Target, a bacterial helix-turn-helix transcriptional regulator: MIGSIIKKIRELKGYSQEFLADQLNISQSAYSDLENDKSKVYLERLYKIALVLDVEVTEFIINDTSRSIDKENDFSCQHMLLELKRQYESQLKEKDEMIQFLKMQLLKK

Starting minibinder: MSPALRQRYIDMAARLKGRAHRESGQYISVLDRMIKDARDAGDKPFEEEVRAFRKTVADNDARPNRELQEHIDAGRS

A model of the two together, with the target as the first chain:
């Protein structure tokens, strides 16, 4: 889930929820809901979070590329491949949406 | 839109281009490990399935995002 990935990156960077909430101009409770997947994270807000955390927005989408495969054998290499395909396809869709958003913004004069 | 905000969007567009390339590389790195593992295990059908997906990722990465680049250049005018 995107919220848990945002939380992990925030913690790795050493930022508090309060700091992120302040930078996004929302309450800490609203930010906490975002990290716990209790509210939608719209594309515009996701871009702002990426800017604050100084990461690329796609790092929120590729959530498992750095993880080891689970050793329980319920997770075969075939399951890993299927999950990578699903995440890649989702990221292509998000990238296309980001491209359209940026085109719309940059063509305003 | 302020010049500062426009510059932020231009920077985001440039980062998206670079991130797309890095993201493709991250997938290819994982897929190459899976290909090696499948080859070492003698699992030819799975190896070919992973190679097919690897090709899809690599082909998408090799195609220039000319639509985005044209808008970046136009936005900087």
């Amino acid at each position: 889930m995107i919220g848990s990935i945002i939380k992990k990156i925030r913690e790795l960077k050493g930022y508090s929820q309060e700091f992120l909430a302040d930078q996004l101009n929302i309450s800490q409770s609203a930010y906490s809901d975002l990290e716990n997947d209790k509210s939608k994270v719209y594309l515009e807000r996701l871009y702002k979070i990426a800017l604050v955390l100084d990461v690329e927005v796609t790092e929120f989408i590729i959530n498992d590329t750095s993880r080891s495969i689970d050793k329980e054998n319920d997770f075969s290499c075939q399951h890993m491949l299927l999950e990578l395909k699903r995440q890649y396809e989702s990221q292509l869709k998000e990238k296309d949406e980001m491209i359209q958003f940026l085109k719309m913004q940059l063509l305003k004069k | 839109m302020s010049p500062a905000l426009r510059q932020r969007y231009i920077d985001m567009a440039a980062r998206l281009k670079g991130r797309a390339h890095r993201e493709s590389g991250q997938y290819i790195s994982v897929l190459d490990r899976m290909i090696k593992d499948a080859r070492d295990a003698g699992d030819k059908p799975f190896e070919e399935e992973v190679r097919a997906f690897r090709k899809t990722v690599a082909d998408n990465d090799a195609r220039p995002n000319r639509e985005l680049q044209e808008h970046i250049d136009a936005g900087r005018s």

The site lies mainly along the target's helical stretch from Asp74 to Leu107, where nonpolar residues such as Leu81, Tyr88, Ile99 and Leu106 are interspersed with charged ones. The binder lays two helices against it. All structures and binding outcomes here come from computation, and none from measurement. Each mutant is built on, and compared with, the incumbent, the best design so far.

Q: What does M1Q do in the loop that begins the binder?

A: It is predicted to be beneficial and joins the incumbent. Met1 grazes target Gln105 and Lys108, and Gln1 also brushes Lys109. Elsewhere, binder Gln26 gains contact with target Leu43. Glutamine may suit the polar surroundings, but such light contacts explain little.

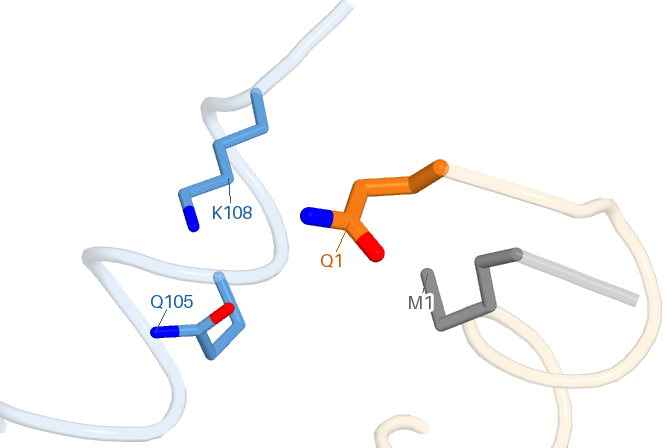
M1Q beside target Gln105 and Lys108, with the old binder overlaid on the new pose, the old side chain gray, the new one orange and target residues blue. Here and below, any dashes link polar atoms that lie close in one sampled model; the discussion ignores those that don't recur across predictions.

Q: How does D40E, in the first helix, fare?

A: It is predicted to be neutral and is not kept. Neither Asp40 nor Glu40 touches the target consistently, and the charge is unchanged.

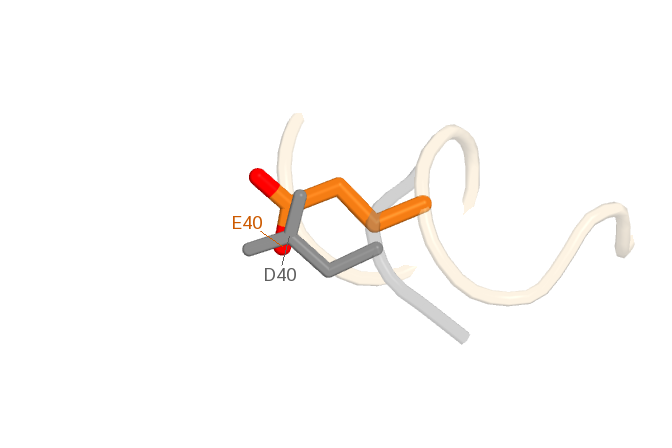
D40E, with no target residue near enough to draw.

Q: What about R22K, in the same helix?

A: No change in binding is predicted, so the incumbent stays. Arg22 only grazes target Glu44, while Lys22 has no steady partner. Binder Gln26 also loses target Leu43, suggesting that neither contact matters much.

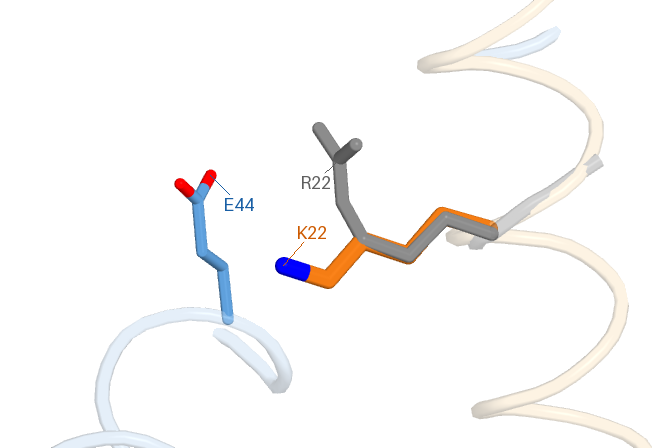
R22K with target Glu44.

Q: What follows from Y9W, also in the first helix?

A: The predicted effect is neutral, and Tyr9 stays. Both rings lie against target Phe101, Leu102, Gln105 and Leu106, so the larger one finds no new partner. Binder Tyr27 and Glu67 lose some packing, at no evident net cost.

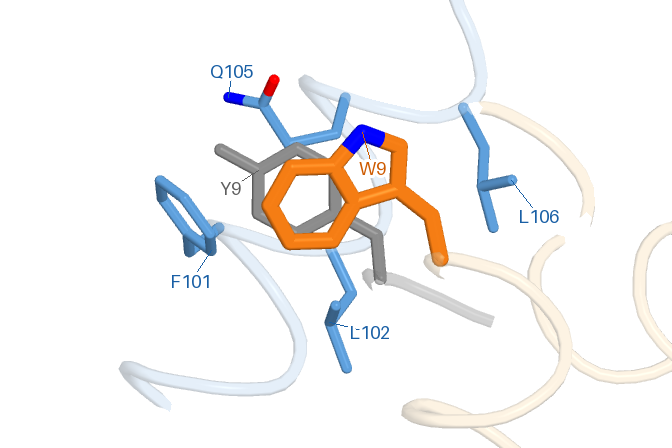
Y9W with target Phe101, Leu102, Gln105 and Leu106.

Q: How does L68W, in the second helix, compare?

A: It is predicted to diminish binding and is dropped. Leu68 rests on target Ile99, and Trp68 extends to Leu102, Lys103 and Leu106. Binder Tyr9 gains a hydrogen bond to target Gln105 but leaves Phe101, binder Met34 and Glu67 lose packing, and binder Arg19 nears the like-charged target Lys95. The bulky ring may disturb the wider fit.

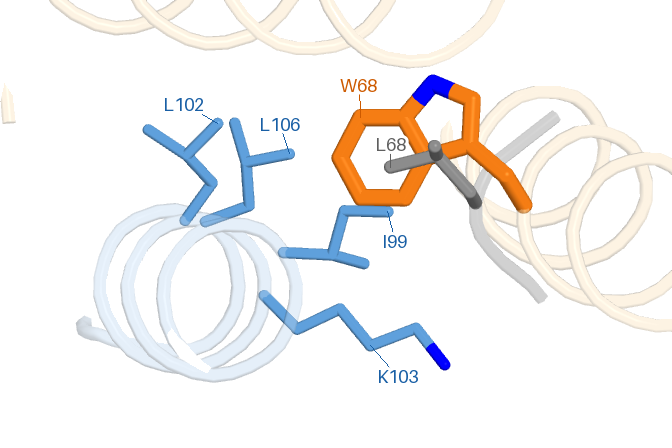
L68W with target Ile99, Leu102, Lys103 and Leu106.

Q: What is the effect of L16F, in the first helix?

A: It is predicted to be neutral, and Leu16 stays. Phe16 keeps leucine's contacts with target Lys95, Met98 and Ile99 and adds Leu102. Binder Leu68 also reaches Leu102 while Tyr9 loses it, so the packing seems more redistributed than improved.

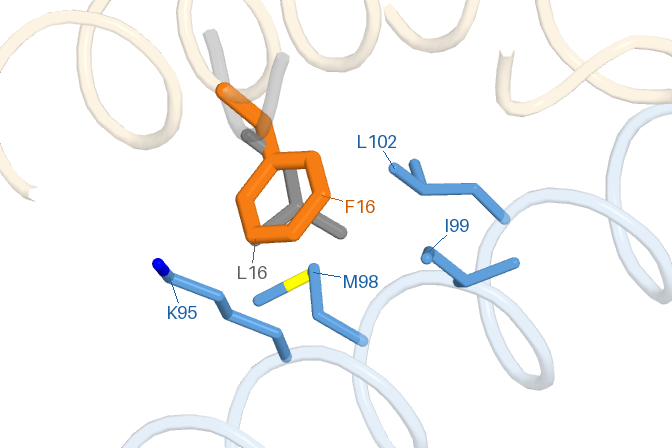
L16F with target Lys95, Met98, Ile99 and Leu102.

Q: What happens with F53Q, in the second helix?

A: The mutant is predicted to bind far more weakly and is discarded. Phe53 nestles against target Leu84, Lys85 and Tyr88, whereas with Gln53 the complex cannot be placed reliably. A flexible polar amide is probably a poor substitute for a ring on this largely nonpolar patch.

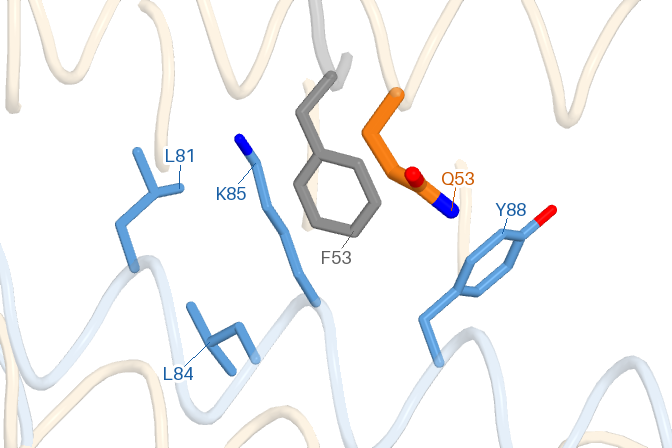
F53Q overlaid on the earlier pose, with target Leu81, Leu84, Lys85 and Tyr88.

Q: And V57A, one turn further along?

A: The predicted effect is strongly negative, so Val57 stays. Valine presses against target Tyr88, and the alanine mutant has no dependable binding geometry. Removing the branched side chain plausibly leaves a gap beside the target's ring.

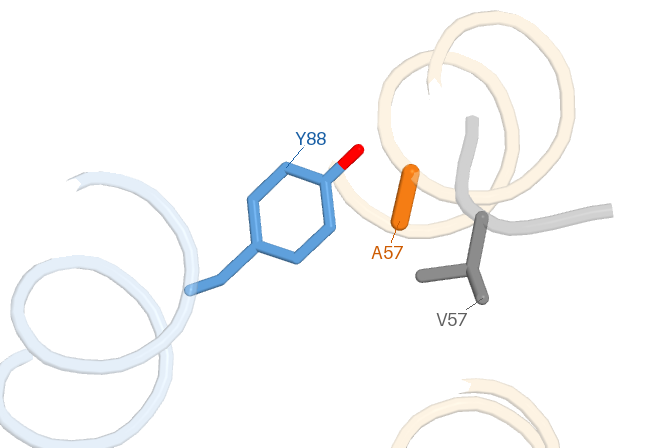
V57A with target Tyr88.

Q: How does M34L, in the first helix, perform?

A: It is predicted to be deleterious and is set aside. Met34 touches target Ile62 and Leu81, while Leu34 meets Met80 instead. Binder Glu67 also gives up its salt bridge with target Lys103 and touches Leu107. Methionine's long, flexible chain may reach surfaces that branched leucine cannot.

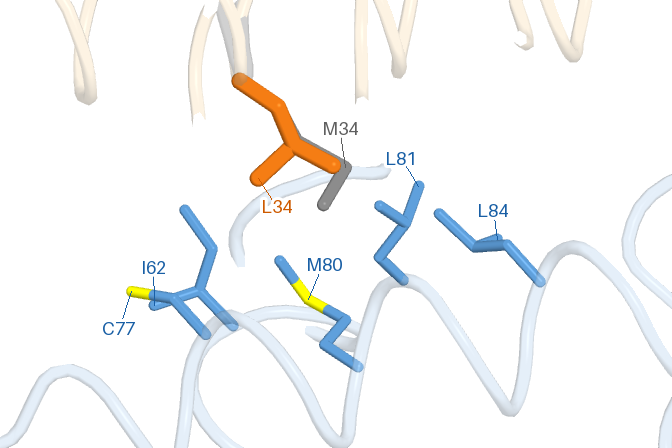
M34L with target Ile62, Cys77, Met80, Leu81 and Leu84.

Q: What does Y27Q do in that helix?

A: It is predicted to diminish binding sharply and is rejected. Tyr27 lies against target Leu43, Leu84, Tyr88 and Gln91, and hydrogen-bonds to Gln91 and the Tyr88 backbone. The mutant yields no trustworthy pose. Glutamine can form hydrogen bonds but presumably cannot replace the ring's broad packing.

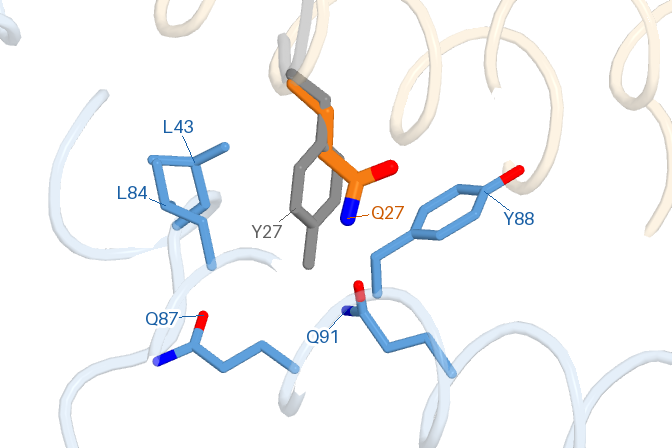
Y27Q overlaid on the earlier pose, with target Leu43, Leu84, Gln87, Tyr88 and Gln91.

Q: What comes of F46S, in the second helix?

A: Weaker binding is predicted, and Phe46 stays. The ring covers target Cys77, Gln78 and Leu81, and with Ser46 the binder's placement becomes uncertain. Serine is probably too small and polar to cover this surface.

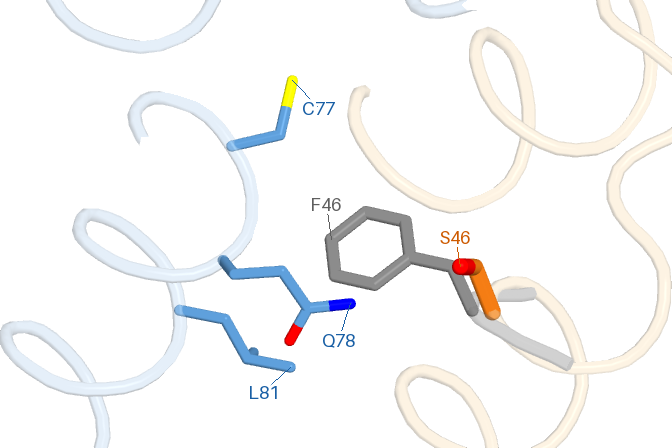
F46S overlaid on the earlier pose, with target Cys77, Gln78 and Leu81.

Q: How does H71A, late in the second helix, fare?

A: It is predicted to boost binding and joins M1Q in the incumbent. His71 contacts target Lys103 and Leu107, whereas Ala71 contacts Lys103 and Leu106. Binder Gln1 and Arg6 gain hydrogen bonds to target Gln105, and binder Arg19 gains a salt bridge with target Glu94, although Glu67 packs less well. Small, helix-favoring alanine may let the binder settle more comfortably.

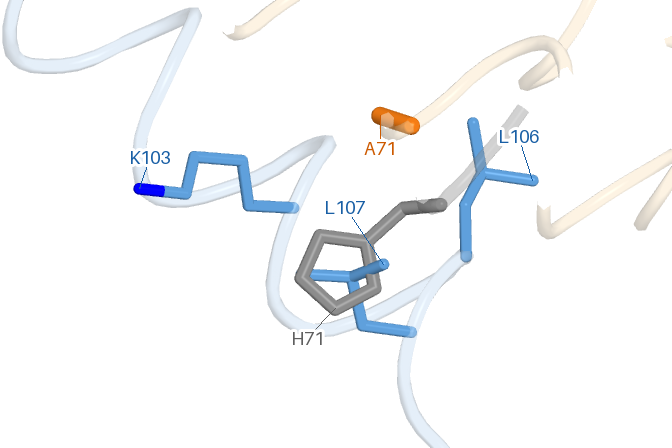
H71A with target Lys103, Leu106 and Leu107.

Q: What about A13R, in the first helix?

A: It is predicted to be severely deleterious and is discarded. Ala13 only skims target Leu102 and Leu106, yet with Arg13 no reliable pose emerges. The light contact may conceal a tight, nonpolar space that cannot hold a long, charged side chain.

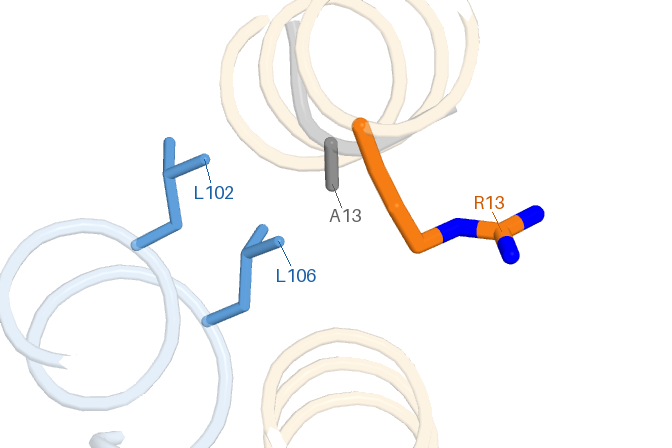
A13R overlaid on the earlier pose, with target Leu102 and Leu106.

Q: Back at binder position 46, what does F46L do?

A: The predicted effect is neutral, and the incumbent stands. Leu46 retains target Gln78 but loses phenylalanine's contacts with Cys77 and Leu81. Set beside the serine mutant, this suggests that nonpolar bulk matters more than an aromatic ring.

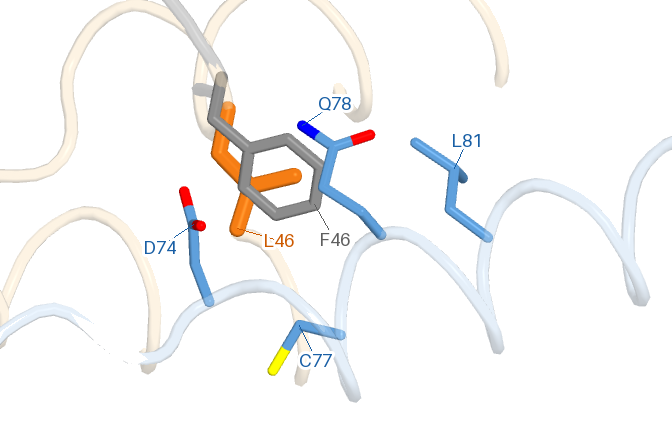
F46L with target Asp74, Cys77, Gln78 and Leu81.

Q: And F46M?

A: Predicted binding is about the same, so Phe46 remains. Met46 holds target Cys77 and Gln78 but not Leu81. This again fits a position that accepts various sizable hydrophobic side chains.

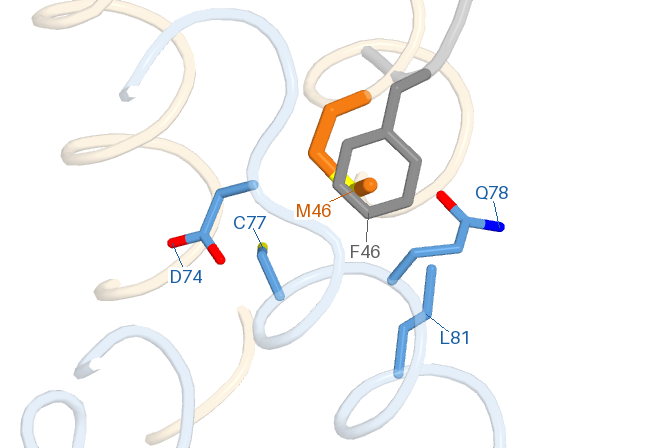
F46M with target Asp74, Cys77, Gln78 and Leu81.

Q: What is the effect of E23H, in the first helix?

A: The mutant is predicted to bind more weakly and is dropped. Glu23 forms a salt bridge with target Lys95, though it also sits near the like-charged Glu44. His23 has no stable contact. The bridge from binder Arg19 to target Glu94 disappears too, as does some packing by binder Leu16 and Arg33. The lost attractions seem to outweigh any relief from repulsion.

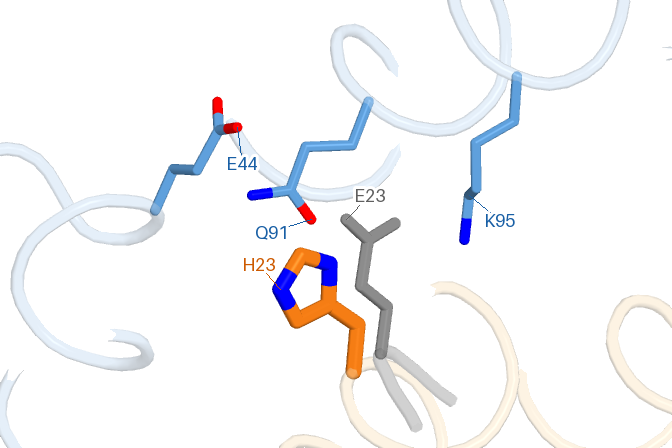
E23H with target Glu44, Gln91 and Lys95.

Q: How does D43N, in the loop between the helices, compare?

A: It is predicted to be neutral and is not carried forward. Binder Asp43 lies near the similarly negative target Asp74, and Asn43 hydrogen-bonds to it instead. The exchange looks favorable, and the contacts do not explain the lack of benefit.

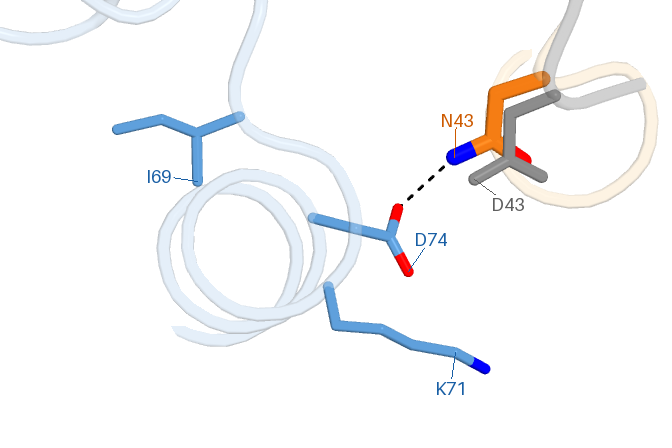
D43N with target Ile69, Lys71 and Asp74.

Q: What happens with P64M, in the second helix?

A: The predicted effect is positive, and the mutant becomes the incumbent. Pro64 touches target Ile99, while Met64 also reaches Leu92 and Lys95, although binder Arg33 loses target Thr58. Methionine likely fills this patch better, and replacing proline may also steady the helix.

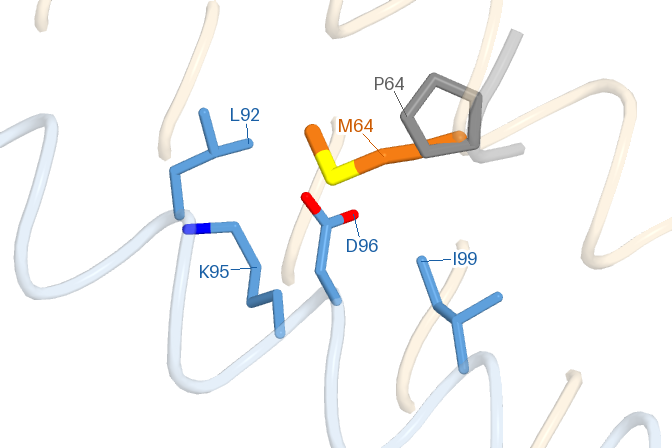
P64M with target Leu92, Lys95, Asp96 and Ile99.

The best design overall carries M1Q, H71A and P64M. It has a confidently modelled interface and is predicted to bind far more tightly than the starting design.

Its sequence: QSPALRQRYIDMAARLKGRAHRESGQYISVLDRMIKDARDAGDKPFEEEVRAFRKTVADNDARMNRELQEAIDAGRS

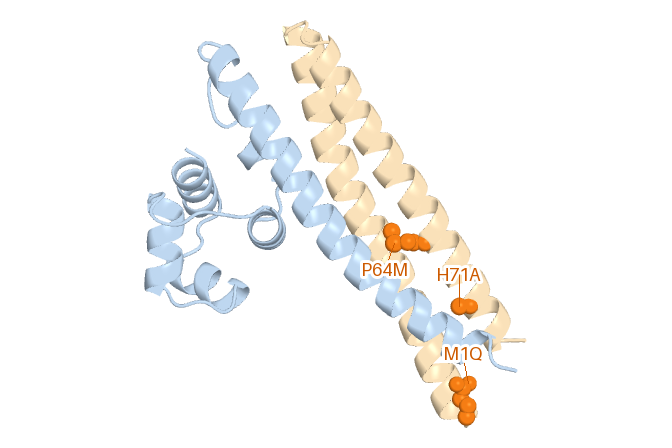
The whole final complex, with the target pale blue, the binder pale orange and side chains that differ from the start as orange spheres.

For this target, the predictions favor a binder anchored around target Leu84 and Tyr88 by a hydrogen-bonding aromatic residue at 27, a hydrophobic ring at 53 and branched valine at 57. Flanking these, they favor methionine at 34 and a sizable nonpolar residue at 46, where Phe, Leu and Met perform alike.

Further along the target helix, the predictions favor methionine at binder position 64, small alanines at 13 and 71, and glutamate at 23 to pair with target Lys95. Position 9 accepts Tyr or Trp, position 16 accepts Leu or Phe, and Gln is preferred to Met at position 1.

The changes to avoid, by these predictions, are shrinking the hydrophobic anchors to small side chains or making them polar, removing the charge at 23, and placing Arg at 13, Leu at 34 or Trp at 68. Conservative swaps at 22, 40 and 43 offer no predicted gain.